Nanobody mutations at the helical surface of an HPt domain-containing protein

The target is a histidine phosphotransfer (HPt) domain-containing protein from Pseudomonadaceae, possibly represented here by a single domain. The site lies on its helices and combines nonpolar side chains with polar and charged ones.

Target sequence: MNEIHLDRDVLSTLKEVMEDGYLELLDTFLNDSEARLRVLHEARDAERLSATAHSFKGSSSNMGAIRLAELCGELEQRAKQPSLGGIEKLVSEIDSEFAHVRNLCREERESFHC

Starting nanobody (VHH) sequence: ELQLVESGGGLVQAGGSLTVSCAASGFSLLLYGVGWSRQAPGKERELVAAIVNGRRLKYADTVKGRFTISRDNAKNTLYLQMNSLKPEDTAMYYCAATDDIWGGFELDEVYYWGQGTQVTVSG

The site includes target L14, V17, L25 and F29, together with T28, D32, R36, H54, S55, S59 and N62. Numbering is sequential along each chain and follows no antibody scheme. All structures and changes in binding described here are computed, and none is confirmed by measurement. Each trial mutates the working design, which is the best nanobody so far and initially the starting sequence.

1. D108E lengthens an acidic CDR3 side chain that has no lasting contact with the target. Predicted affinity is essentially unchanged, and the mutation is not kept. The glutamate finds no partner either, so the extra methylene probably has nothing to act on.

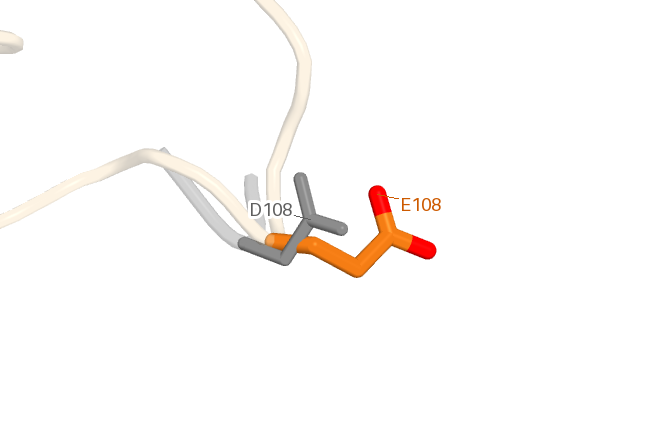
D108E, with the old side chain gray and the new one orange; target residues, blue in close-ups, are too distant to be drawn here. In every panel, a dashed line is a polar contact in that particular model; some don't hold up in repeat predictions, and the text doesn't count them.

2. E109D shortens the next CDR3 residue, which also lacks a stable target partner. The variant comes out level in the prediction, leaving the working design as it is. The aspartate remains unengaged, and although binder W102 now rests against target V10, that contact brings no evident benefit.

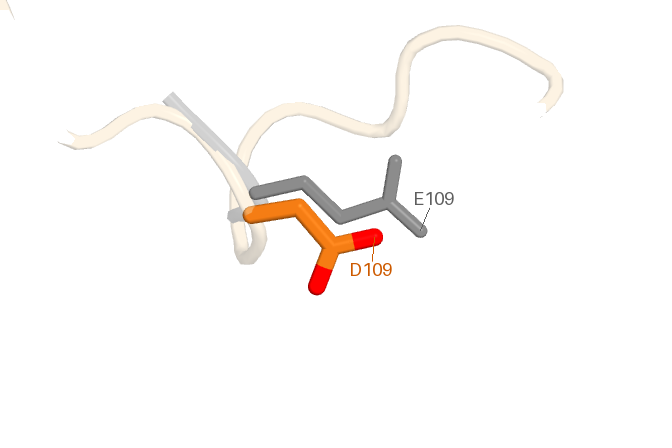
E109D, with no target residue near enough to be drawn.

3. Y111I replaces a CDR3 tyrosine that lies against target H54. The modelled interface deteriorates, and tyrosine stays. Isoleucine only grazes H54, and binder D99 loses its hydrogen bond to the same histidine. The flat aromatic ring probably covers H54 better and may hold it in position for D99.

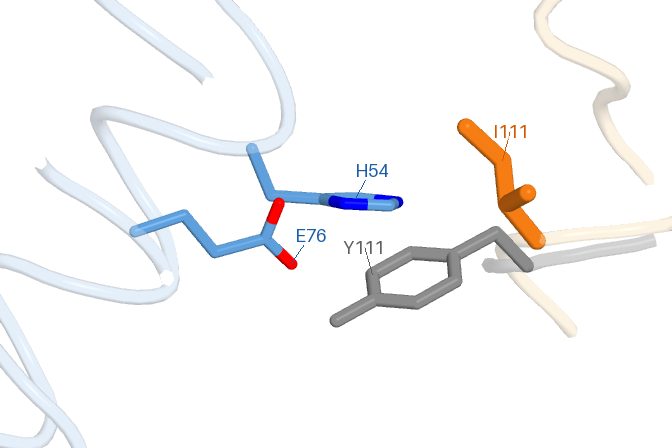
Y111I, shown with target H54 and E76.

4. Y32W enlarges a CDR1 tyrosine that hydrogen-bonds to target R36 and the backbone of target S55. The variant is predicted to bind about as tightly as the working design and is not adopted. Tryptophan gives up these bonds and leans on S55, which suggests that packing can compensate for them or that they contribute little.

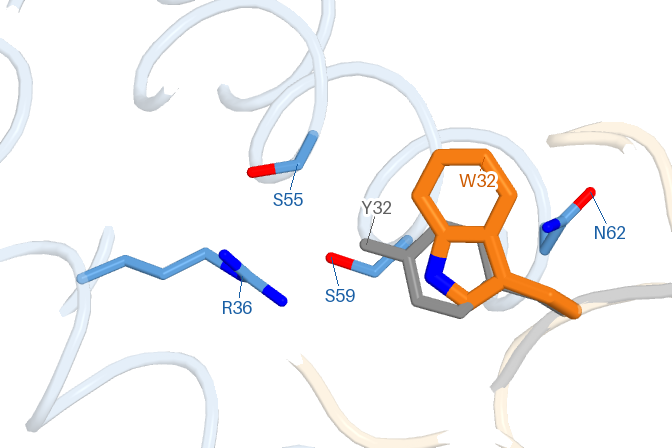
Y32W among target R36, S55, S59 and N62.

5. W102F puts a smaller ring in place of a CDR3 tryptophan that covers target T13 and L14 and hydrogen-bonds to the backbone of target N62. Predicted affinity holds steady, and tryptophan is retained. Phenylalanine cannot form that bond but contacts target V10, T13 and L14. Covering this largely nonpolar patch seems to matter more than the hydrogen bond.

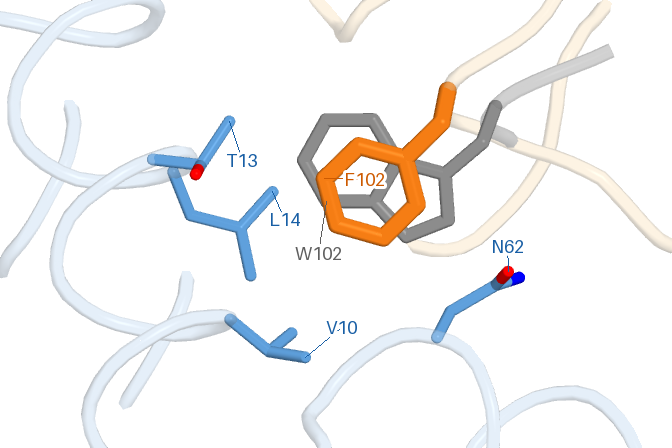
W102F beside target V10, T13, L14 and N62.

6. N53V exchanges a polar CDR2 residue, in light contact with target V17, for a nonpolar one. The variant comes out ahead in the prediction and becomes the working design. Valine only brushes target L14 and V17, while binder R55 loses its packing against target M18 and its hydrogen bond to that backbone. A nonpolar group may be easier than an amide to shield from water here, but the contacts alone do not explain the gain.

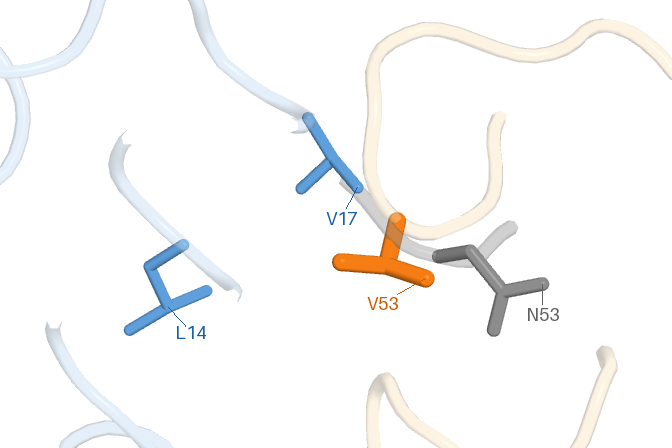
N53V, shown with target L14 and V17.

7. L31I moves the branch point of a CDR1 leucine that nestles among target T28, F29, D32 and S59, its backbone hydrogen-bonded to target N62. Predicted affinity decreases, so leucine remains. Isoleucine keeps the backbone bond and most of the packing but trades S59 for target L25. Branching closer to the backbone probably fits this recess less well, despite the equal size.

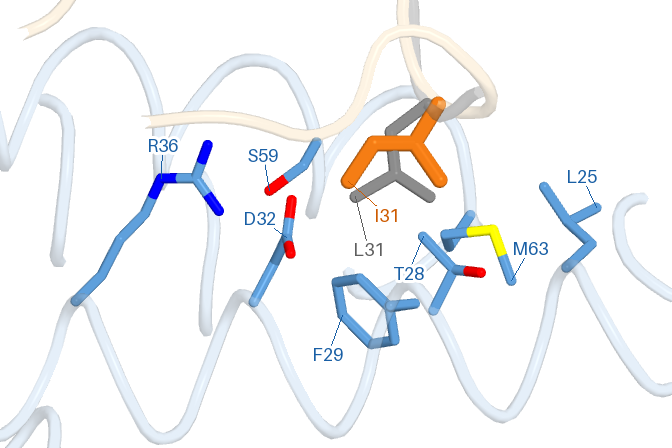
L31I among target L25, T28, F29, D32, R36, S59 and M63.

8. I101M places an unbranched side chain at a CDR3 position that touches target N62 and bonds to it through the binder backbone. The modelled interface improves, and the mutation joins N53V in the working design. Methionine preserves the N62 interactions and also reaches target L14, plausibly because it is longer and more flexible. In CDR1, the G26 backbone gains a hydrogen bond to target R36 and Y32 settles against target S59, so part of the benefit may be indirect.

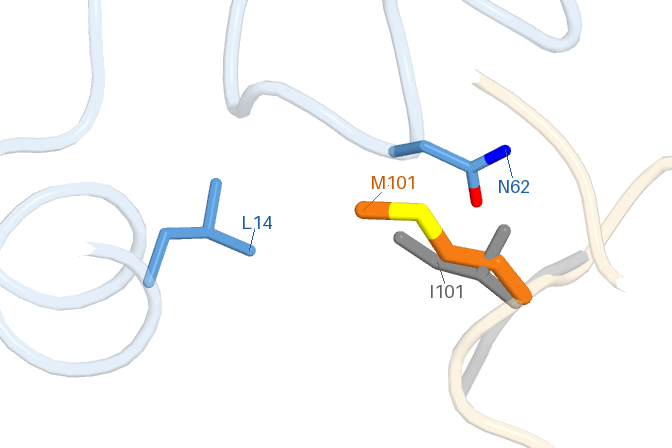
I101M beside target L14 and N62.

9. F27R introduces a positive charge in CDR1, where phenylalanine skims target D32 and R36. The variant is predicted to bind more weakly and is set aside. Arginine forms a salt bridge with D32 and both touches and hydrogen-bonds to target S55, but it also presses against the positively charged R36. Binder S28 loses its hydrogen bonds to D32, and framework L2 leaves target A51. Repulsion and these losses probably outweigh the new bonds.

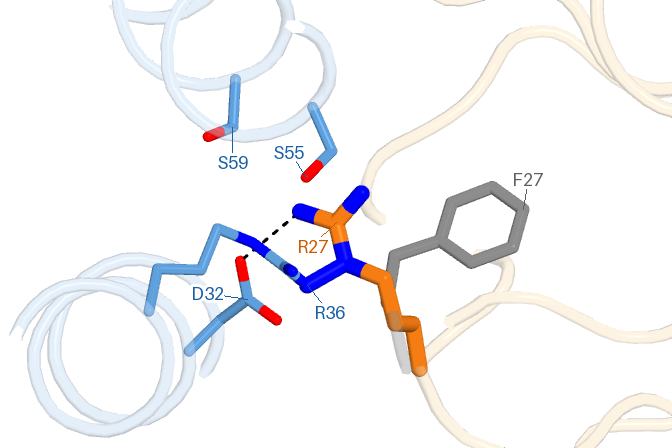
F27R, shown with target D32, R36, S55 and S59.

10. G104P restricts the CDR3 backbone at a glycine with no persistent target contact. The prediction shows no appreciable change, and the working design stands. Proline does not engage the target either, and the loop appears to accept the constraint without profiting from it.

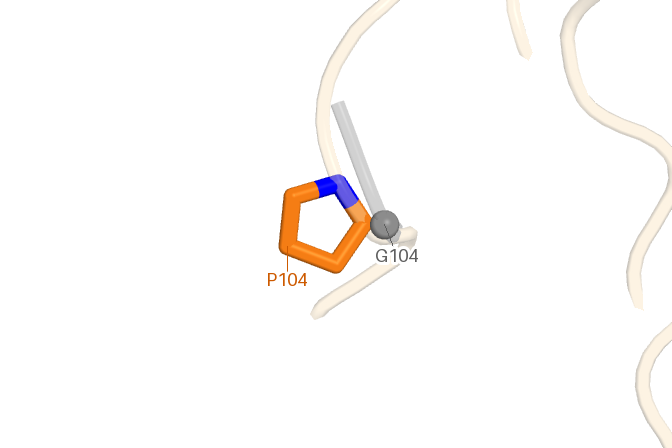
G104P, with no target residue close enough to appear.

11. E106R reverses the charge of a CDR3 residue that forms no sustained interaction with the target. The modelled interface neither improves nor deteriorates, and glutamate is kept. Arginine is likewise without a partner, suggesting that charge at this position has little influence.

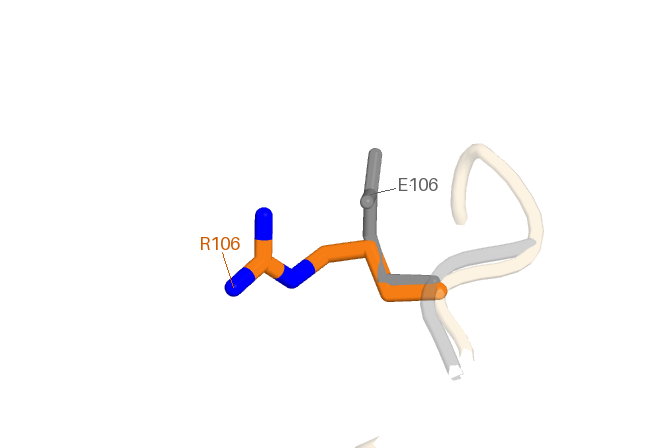
E106R, with the target too distant to be drawn.

12. D99H replaces a CDR3 aspartate that touches and hydrogen-bonds to target H54 while its backbone bonds to target N62. This variant comes out behind in the prediction and is dropped. Histidine retains the backbone bond but lies against target G58 instead of H54, and binder Y32 loses contact with target S59. The compact carboxylate is probably a better partner for H54 than another imidazole ring.

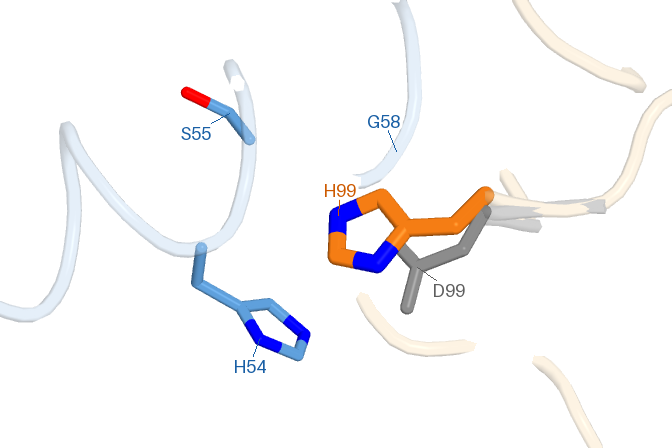
D99H beside target H54, S55 and G58.

13. L31Y substitutes an aromatic residue for the CDR1 leucine enclosed by target T28, F29, D32 and S59. Predicted affinity decreases sharply, and the mutation is rejected. The variant cannot be placed reliably on the target, so no new contacts can be described. The rigid phenol ring may simply be too large for the space that leucine occupies.

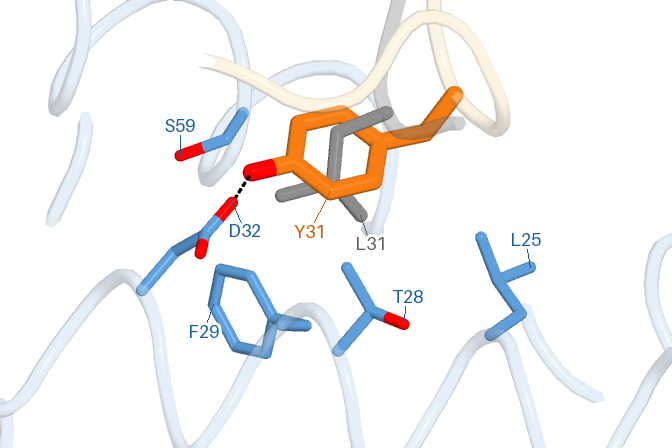
L31Y, shown with target L25, T28, F29, D32 and S59.

14. G26Q adds a side chain to the CDR1 glycine whose backbone hydrogen-bonds to target R36. The modelled interface deteriorates greatly, so glycine stays. Glutamine makes no lasting contact, and the loss spreads: binder L2 parts from target A51, binder L31 from target S59, and binder S28 loses its side-chain bond to target D32. New packing of binder F27 against D32 and R36 does not compensate. Glycine may permit a backbone shape that seats the whole loop.

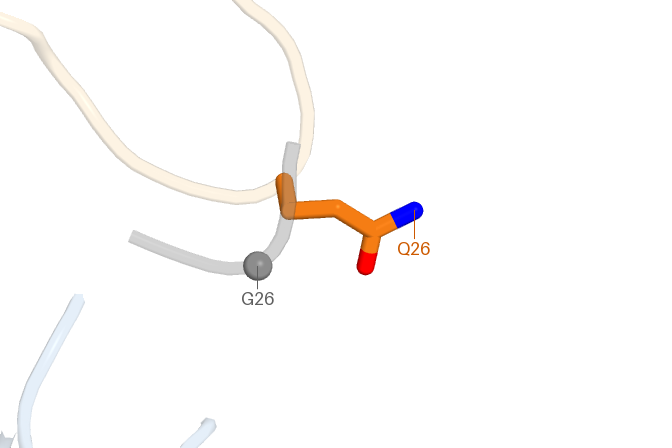
G26Q, with no target residue within drawing distance.

15. W102V puts a small branched residue in place of the CDR3 tryptophan, which now lies against target T13, L14 and N62 and still bonds to the N62 backbone. The variant is predicted to bind far more weakly and is discarded. Valine has no stable hold on the target, and binder Y32 separates from target S59. Since phenylalanine is tolerated in trial 5, lost reach and surface area are likelier causes than the missing hydrogen bond.

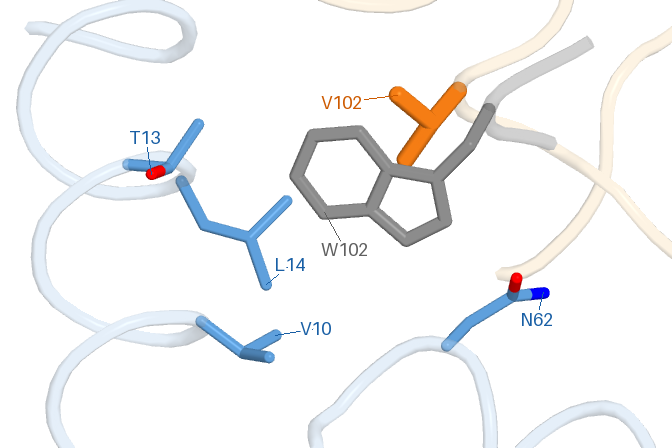
W102V beside target V10, T13, L14 and N62.

16. L30F enlarges a CDR1 leucine that rests on target E24, L25 and T28. Predicted affinity stays about the same, and the working design is unchanged. Phenylalanine keeps these contacts and extends to target M18. The position apparently has room for a ring, although the added contact gives no clear advantage.

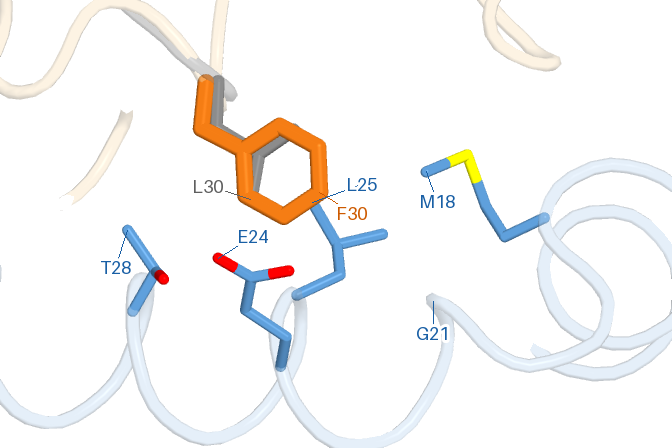
L30F among target M18, G21, E24, L25 and T28.

17. L31V shortens the CDR1 leucine that contacts target T28, F29, D32 and S59. The variant comes out far behind in the prediction and is not kept. Valine retains only the backbone bond to target N62. Binder L2 leaves target A51, binder G26 loses its bond to target R36, and the binder S28 side chain loses its bond to target D32, although binder W102 gains contact with target V10. Valine is probably too short to fill the recess, which loosens the surrounding loop.

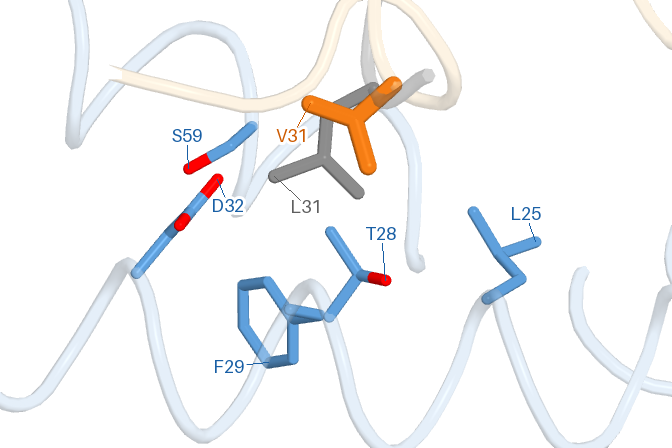
L31V, shown with target L25, T28, F29, D32 and S59.

The best design overall carries N53V and I101M. It comes out far ahead of the starting nanobody in the prediction, and its interface is modelled with confidence.

Final sequence: ELQLVESGGGLVQAGGSLTVSCAASGFSLLLYGVGWSRQAPGKERELVAAIVVGRRLKYADTVKGRFTISRDNAKNTLYLQMNSLKPEDTAMYYCAATDDMWGGFELDEVYYWGQGTQVTVSG

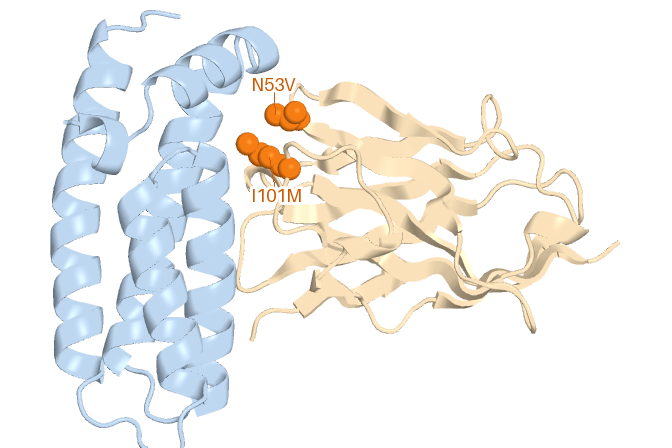
The whole final complex, with the target pale blue, the nanobody pale orange and the side chains changed by N53V and I101M as orange spheres.

Against this target, the predictions favor a closely fitted CDR1. Binder position 31 needs leucine among target T28, F29, D32 and S59: isoleucine is worse, and valine and tyrosine are much worse. Glycine is strongly preferred to glutamine at 26, where the backbone bonds to target R36. Arginine at 27 is best avoided, probably because pairing with target D32 also brings it beside R36. Positions 30 and 32 are more permissive, accepting leucine or phenylalanine and tyrosine or tryptophan, respectively.

Around target L14 and V17, the predictions favor nonpolar binder residues: valine over asparagine at 53, the longer methionine over isoleucine at 101, and an aromatic ring at 102, where valine is very costly. Target H54 is better served by binder D99 and Y111 than by histidine and isoleucine at those positions, while the backbones of binder residues 31, 99 and 101 hold target N62. The mutations tried at binder positions 104, 106, 108 and 109, which do not engage the target, leave predicted binding about the same.